Scientist: The target is a DUF4296 domain-containing protein from Bacteroidota: MKKLNVLILVFWLWSCNEKLLEKPDNLIEKEKMVQILTDVAIVNAAKITNVSILRDNNIDPMAYVFERHGIDSLQFVESDRYYASLPAEYEEIYLKVEAVLEGRQKEFEDAKAKKDSLMRLEAERKQKAAKKLKDSLR

The starting design is an 86-residue minibinder: SEEERREVLALLDAIEPMLEELRRYLKKHPDDPEAEEFYRALERAARELREGPDDGDPRVIRRALFLYIRAQAFLKFAKAEEAQEQ

Modelled complex:
């Protein structure tokens, strides 16, 4: 049971730090945090589903998004730690990201369905035009 | 749907190397509770994806993706911190 004392000490340190995390000087505002997380999720999903091009080029989705937003890993991690220490704010950020992603997924699916329908109509018109030409050359 | 099945498999393929990287980090830093929590959470997320429907649950997929993103940022920060201390 002597190891139990060490575990108790580590537990106390964690409990104290979670409630008393200082707000970083360069805290990413909640609205920008939502934008960054949304963008990283979209780029990761594109890399994950469009495998060969993104994997072959070794694109790092996080670095790409961070550069566009003018932030680095340290700023993001410190901001994430701060918001994670505030359960209500953490939940708000991720619920907003989920809502944006769900909306964009639906828009993407609707656009794809429209494109597929237009491509099918175009193929049908080309098939009809080809048949007309073939019949007229008889 | 086939697209959702591909997402599940691809996400699992992304998580597995990260679990290995966290494992290596924890070997060097055995008293890092944040890294241990990321490891346990990612392992749980991978299990949920494997044991769930073949298509995956969209909410499970998105939660796993967010956890993957956070763990990735943590590892980039942890590696930069190691370089500064040396």
């Amino acid at each position: 049971m002597k190891k139990l004392n060490v575990l108790i000490l580590v537990f106390w340190l964690w409990s104290c730090n979670e409630k008393l995390l200082e707000k970083p000087d360069n805290l990413i505002e909640k609205e920008k945090m939502v934008q960054i997380l949304t963008d990283v999720a979209i780029v990761n999903a594109a890399k994950i589903t469009n495998v060969s091009i993104l994997r072959d080029n070794n694109i790092d989705p996080m670095a790409y998004v961070f550069e566009r937003h003018g932030i680095d890993s340290l700023q993001f991690v410190e901001s994430d730690r701060y918001y994670a220490s505030l359960p209500a704010e953490y939940e708000e950020i991720y619920l907003k990201v989920e809502a944006v992603l769900e909306g964009r997924q639906k828009e993407f699916e609707d656009a794809k369905a429209k494109k597929d329908s237009l491509m099918r109509l175009e193929a049908e018109r080309k098939q009809k035009a080809a048949k007309k030409l073939k019949d007229s050359l008889r | 749907s086939e697209e959702e099945r591909r997402e599940v498999l691809a996400l699992l393929d992304a998580i597995e190397p990260m679990l290995e990287e966290l494992r290596r980090y924890l070997k060097k830093h055995p008293d890092d509770p944040e890294a241990e929590e990321f490891y346990r959470a990612l392992e749980r997320a991978a299990r949920e994806l494997r044991e769930g429907p073949d298509d995956g649950d969209p909410r499970v997929i998105r939660r796993a993706l967010f956890l993957y993103i956070r763990a990735q940022a943590f590892l980039k920060f942890a590696k930069a911190e190691e370089a500064q201390e040396q």

Where do they meet?

Colleague: On a mostly helical face of the target, where hydrophobic residues such as V40, M62, F76 and Y94 lie near charged D60, D80, R81 and E102. The binder's third helix makes most of the contacts. Every structure and outcome here is computed, with no experiment behind it. Each variant is compared with the template, the best design so far.

Scientist: Say we introduce E7D, L65V and F66T together. Binder E7 rests against target T49, binder L65 against A41, and binder F66 against Y94, V97 and L101. Gain, loss, or no real change?

Colleague: A predicted loss, with no reliable placement of the binder. Shrinking hydrophobic side chains probably costs packing, but the mutations can't be judged separately.

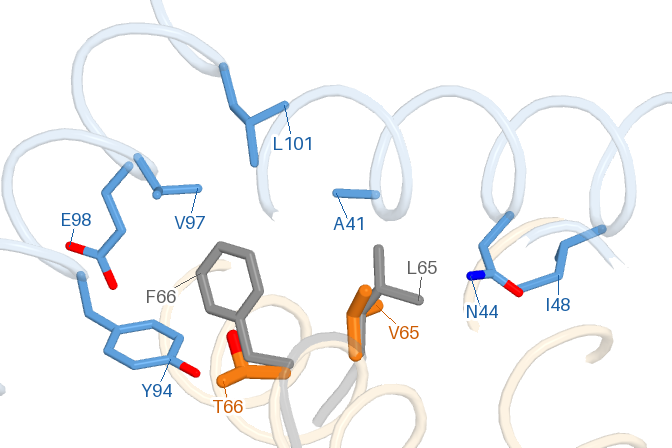
Binder F66T and L65V laid onto the earlier pose near target A41, Y94, V97 and L101, with old side chains gray, new ones orange and target residues blue. Only one of the repeated predictions is pictured each time, with dashes for its possible hydrogen bonds; only those that persist from model to model count as bonds in the text.

Scientist: Binder R70 forms a salt bridge with target D80 and a hydrogen bond to Y90. What is the net effect of R70E?

Colleague: A net loss in predicted binding, and the pose is uncertain. Glutamate would put a negative charge beside D80, likely replacing attraction with repulsion.

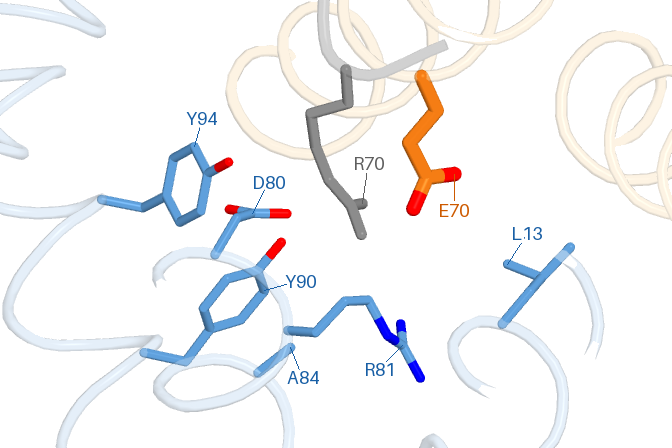
Binder R70E with target D80, R81, Y90 and Y94.

Scientist: Binder R63, in the third helix, only grazes target E98. Which way does affinity move with R63A?

Colleague: Upward, in the prediction, so this becomes the template. The pose shifts and the alanine brushes target Y94. Removing a long, little-used side chain may let the helix settle better.

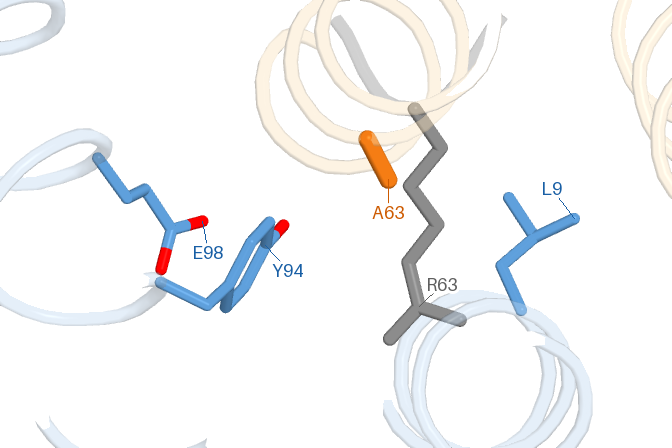
Binder R63A with target Y94 and E98.

Scientist: Suppose we make A73S, where the binder's alanine nestles against target M62 and F76. Gain, loss, or neither?

Colleague: A computed loss. Serine keeps target F76 but loses M62. This hydrophobic spot probably has little use for an added hydroxyl.

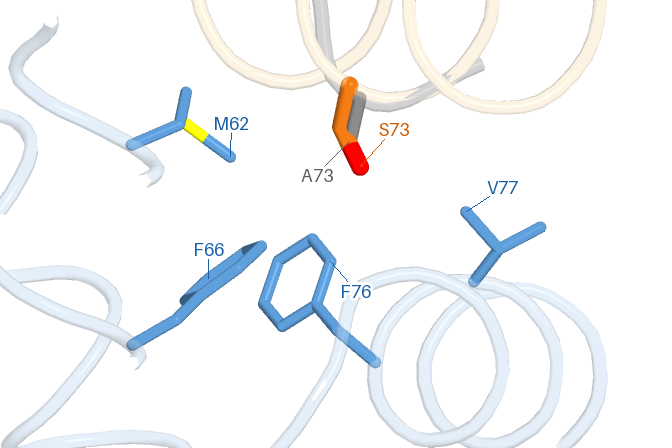
Binder A73S with target M62, F66, F76 and V77.

Scientist: In the binder's first helix, A14 touches target I48. What does A14M do overall?

Colleague: It gives a predicted net gain and is carried forward. Methionine still meets I48, and binder I69 picks up target M62. The longer, flexible side chain plausibly covers the isoleucine more fully.

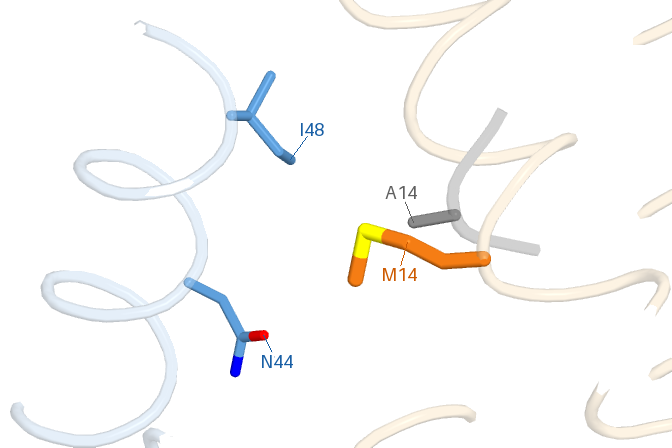
Binder A14M with target N44 and I48.

Scientist: Binder F77 lies against target L74 and V77. Where does affinity go with F77D?

Colleague: Sharply downward, by prediction, and no dependable pose emerges. A short, charged side chain is probably a poor cover for those hydrophobic residues, and burying it would mean stripping away its water.

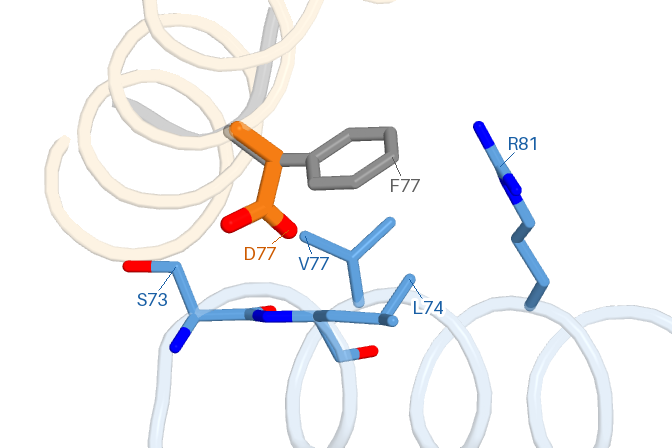
Binder F77D laid onto the earlier pose near target S73, L74, V77 and R81.

Scientist: Say we put R70Y into the binder, replacing the arginine that holds target D80 and Y90. Gain, loss, or no change?

Colleague: A large predicted loss. The binder docks differently, with the tyrosine hydrogen-bonding to target D39 and R68 and touching I42 and V43. Tyrosine can't supply the salt bridge, which may be what holds the original pose.

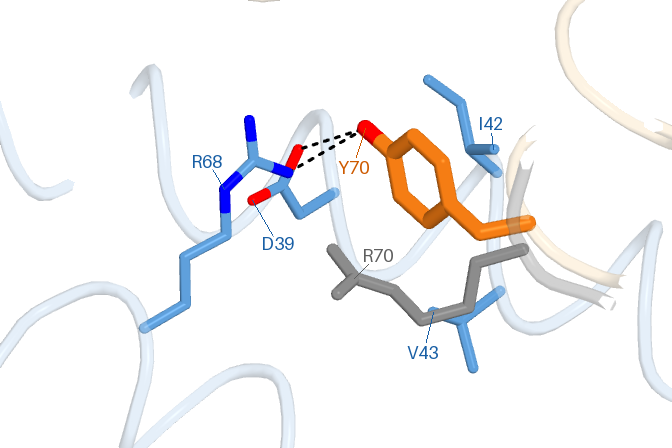
Binder R70Y, with the old binder laid onto the new pose, near target D39, I42, V43 and R68.

Scientist: And the net effect of R70K, which keeps a positive charge where the arginine meets target D80 and Y90?

Colleague: A net loss, as modelled. Lysine still hydrogen-bonds to Y90 and touches D80, now also Y94, but the salt bridge is gone. Binder F66 trades target L37 and Y90 for V97, among other rearrangements. Arginine's broad guanidinium group seems able to engage both partners in a way lysine can't.

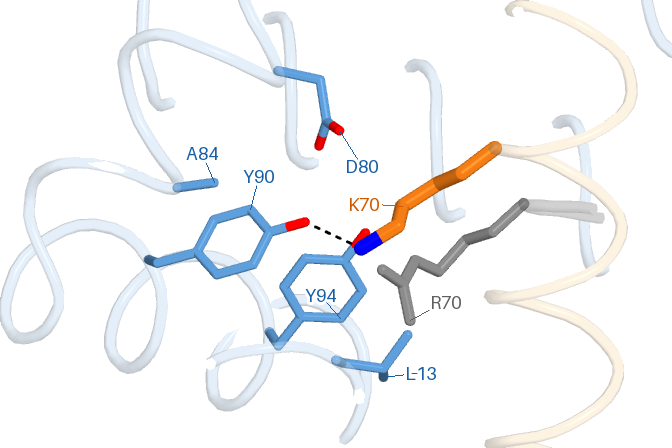
Binder R70K with target D80, Y90 and Y94.

Scientist: Binder P58, at the start of the third helix, has no consistent target contact. Which direction does P58R take affinity?

Colleague: Upward, according to the prediction, and the template takes it on. The arginine just reaches target Q105, and binder R62 gains contact with E102. Positive charge may suit this edge, since target E102 and E109 are nearby.

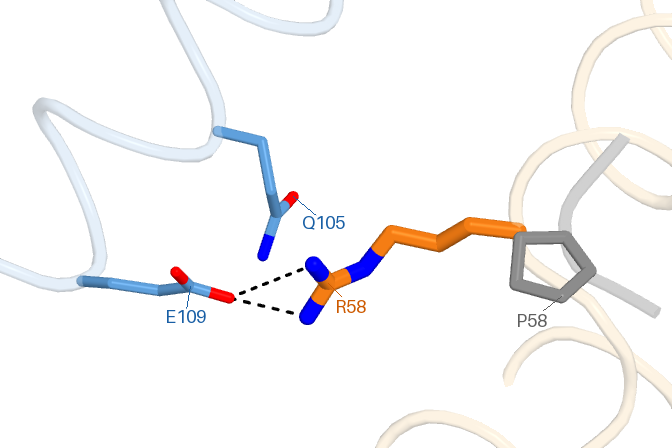
Binder P58R with target Q105 and E109.

Scientist: Suppose we combine E3H, R58S and R70S. Binder E3 has no regular partner, R58 skims target Q105, and R70 holds target D80 and Y90. Gain, loss, or neither?

Colleague: A large computed loss, without a trustworthy pose. Losing R70 is the likeliest cause, given the other substitutions there, though this variant doesn't isolate it.

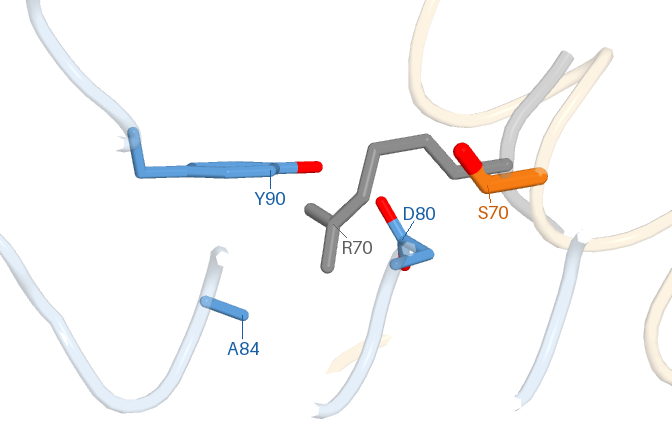
Binder R70S laid onto the earlier pose near target D80, A84 and Y90.

Scientist: Binder I69 sits against target V40 and A41. What is the net result of I69V?

Colleague: A predicted net loss. Valine keeps V40 but no longer meets A41, and binder R62 loses its salt bridge with target E102. In this template, being a carbon shorter seems to loosen the fit.

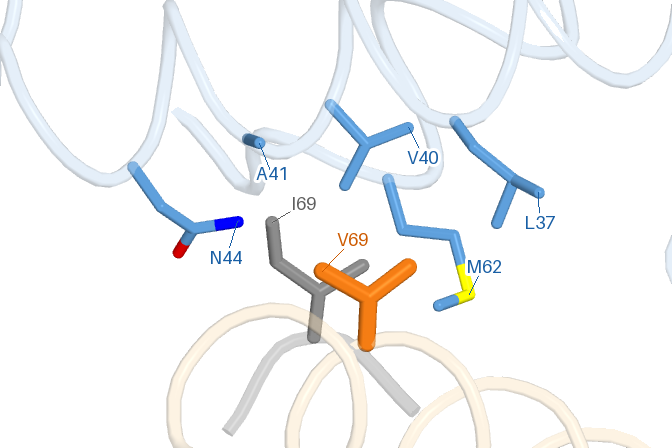
Binder I69V with target L37, V40, A41 and M62.

Scientist: Take E7M, F66L and K76H together. Binder E7 now has no lasting contact, binder F66 meets target L37, Y90 and Y94, and binder K76 touches M62 and forms a salt bridge with D60. Which way does affinity move?

Colleague: Downward, as modelled, and the pose shifts. The methionine reaches target A45, the leucine trades target Y90 for V97, and the histidine gives up D60 for a hydrogen bond to target S73. The new contacts may not repay the lost ring and salt bridge, but no single mutation can be blamed.

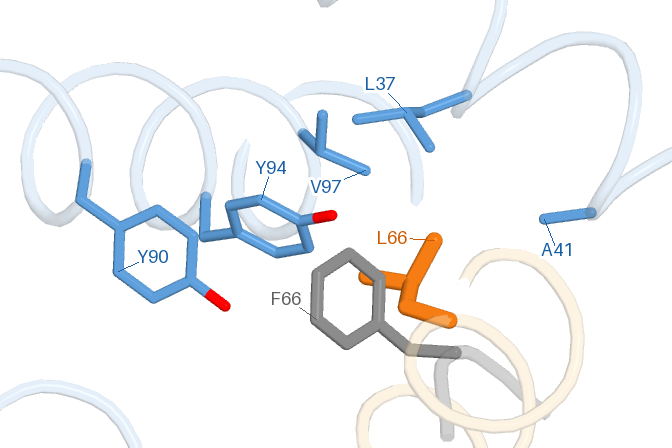
Binder F66L with target L37, Y90, Y94 and V97.

Scientist: Say we make Q72H, where the binder's glutamine leans on target M62. Gain, loss, or no real change?

Colleague: A large predicted loss. The binder adopts another pose, with the histidine against target Y90 and Y94 and hydrogen-bonded to the latter. Perhaps a rigid ring can't fit where flexible glutamine does.

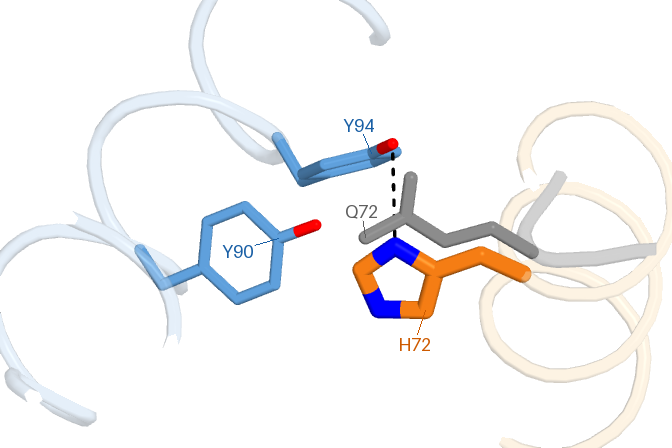
Binder Q72H, with the old binder laid onto the new pose, near target Y90 and Y94.

Scientist: Binder A80, toward the end of the third helix, makes no stable contact. What is the net effect of A80E?

Colleague: A net gain in predicted binding, so it joins the template. Glutamate hydrogen-bonds to target S73. Binder Q72 gains a hydrogen bond to target N44, and binder K76 reaches target A63 and F66, although binder R62 loses its packing with E102. The longer side chain may pin down this end of the helix.

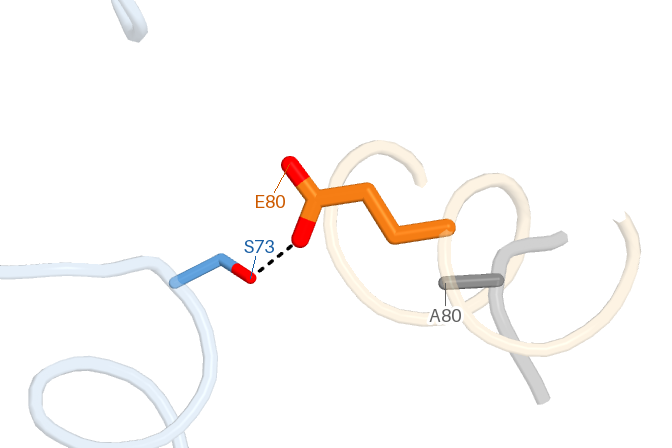
Binder A80E with target S73.

Scientist: Binder F77 now covers target S73, L74 and V77. Where does affinity go with F77L?

Colleague: Predicted affinity stays about level, so the template keeps phenylalanine. Leucine meets the same residues, and binder L65 gains target A41. Hydrophobic bulk seems to matter more here than aromaticity.

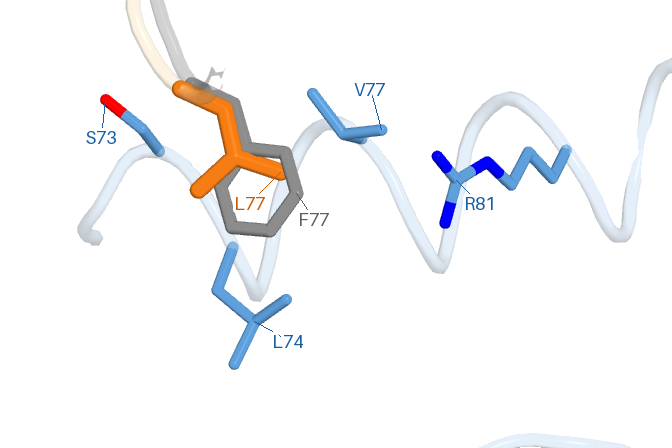
Binder F77L with target S73, L74, V77 and R81.

Scientist: Suppose we combine I69V, A73G and F77Y. Binder I69 touches target V40 and A41, binder A73 meets M62 and F76, and binder F77 covers S73, L74 and V77. Gain, loss, or neither?

Colleague: A computed gain, and all three are carried forward. Valine keeps both partners and adds target L37, glycine makes only light contact, and tyrosine covers the same patch as before. Binder R58 hydrogen-bonds to target Q105, and binder R62 lies against E98 and E102. Since I69V alone fared worse earlier, context matters: the smaller side chains together may let the helix sit closer.

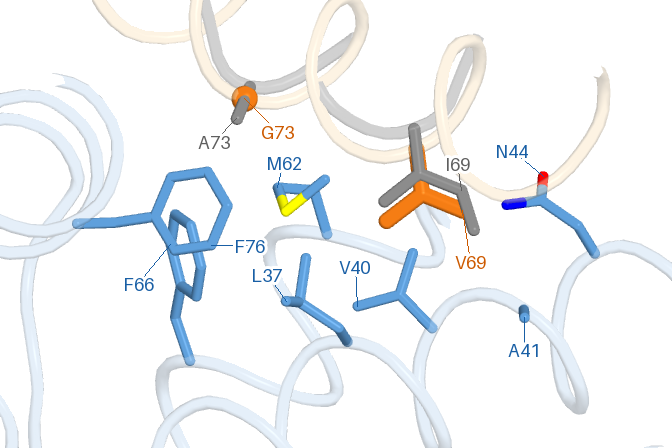
Binder I69V and A73G with target L37, V40, A41, M62 and F76.

Scientist: Binder G73 only skims target M62, F76 and V77. What does G73I do on balance?

Colleague: It gives a predicted net loss. Isoleucine presses against target M62, F66 and F76, but binder V69 loses target L37, and binder K76 loses target A63 and its salt bridge with D60. The bulk probably props the helix away from the surface.

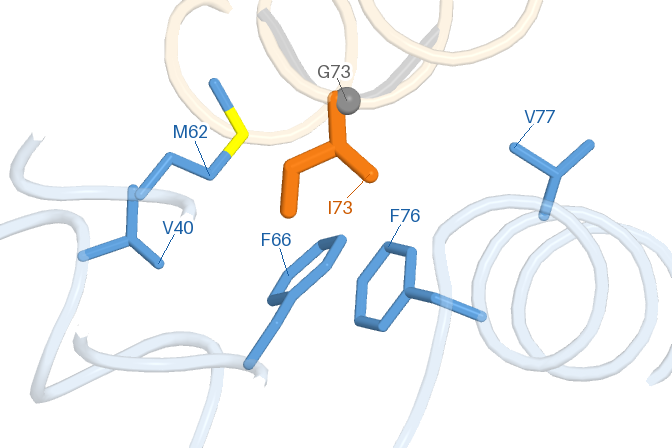
Binder G73I with target M62, F66, F76 and V77.

Scientist: And which way does affinity move with G73A, restoring alanine where glycine brushes those same target residues?

Colleague: Downward, in the prediction. Alanine contacts target M62 and F76, and binder V69 again loses L37, which binder F66 picks up. This isolates glycine's benefit in this template: even a methyl group seems to disturb the fit.

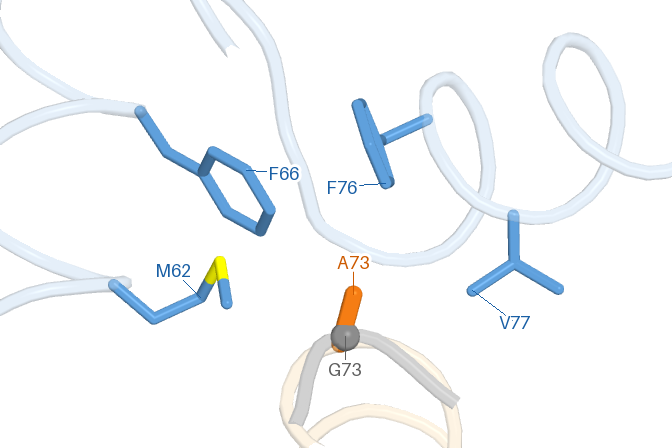
Binder G73A with target M62, F66, F76 and V77.

Scientist: So which design is best overall?

Colleague: The one carrying A14M, P58R, R63A, I69V, A73G, F77Y and A80E. Its predicted binding is far better than the starting design's, and its interface is modelled with confidence. The sequence is: SEEERREVLALLDMIEPMLEELRRYLKKHPDDPEAEEFYRALERAARELREGPDDGDRRVIRAALFLYVRAQGFLKYAKEEEAQEQ

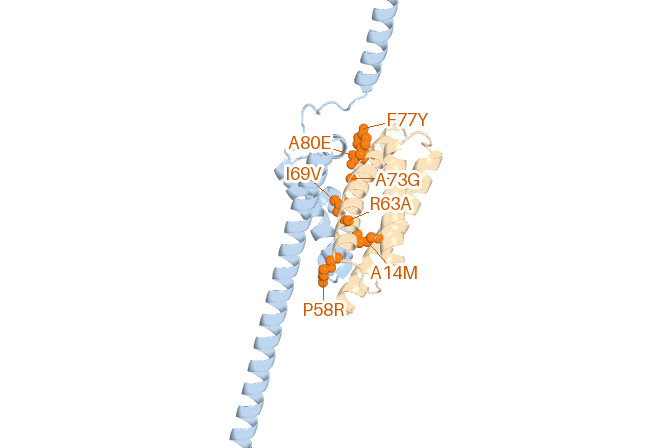
The whole final complex, with the target pale blue, the binder pale orange and side chains that differ from the start as orange spheres.

Scientist: What does this target want from a binder?

Colleague: The predictions favor a closely seated helix with arginine at binder position 70, engaging target D80 and Y90. Around it they favor hydrophobic coverage: binder F66 against target Y90, I93, Y94 and V97, binder V69 against L37, V40 and A41, and binder M14 against I48. Binder position 77 suits a sizeable hydrophobic or aromatic residue over target L74 and V77. Small residues do best at binder 63 and 73, with valine at 69 favored only in the variant that also has G73 and Y77.

Polar contacts complete the site: binder R58 with target Q105, binder Q72 with N44, binder K76 with D60, and binder E80 with S73. The predictions argue against replacing binder R70, even with lysine, and against aspartate at 77, histidine at 72, or a hydroxyl or added bulk at 73.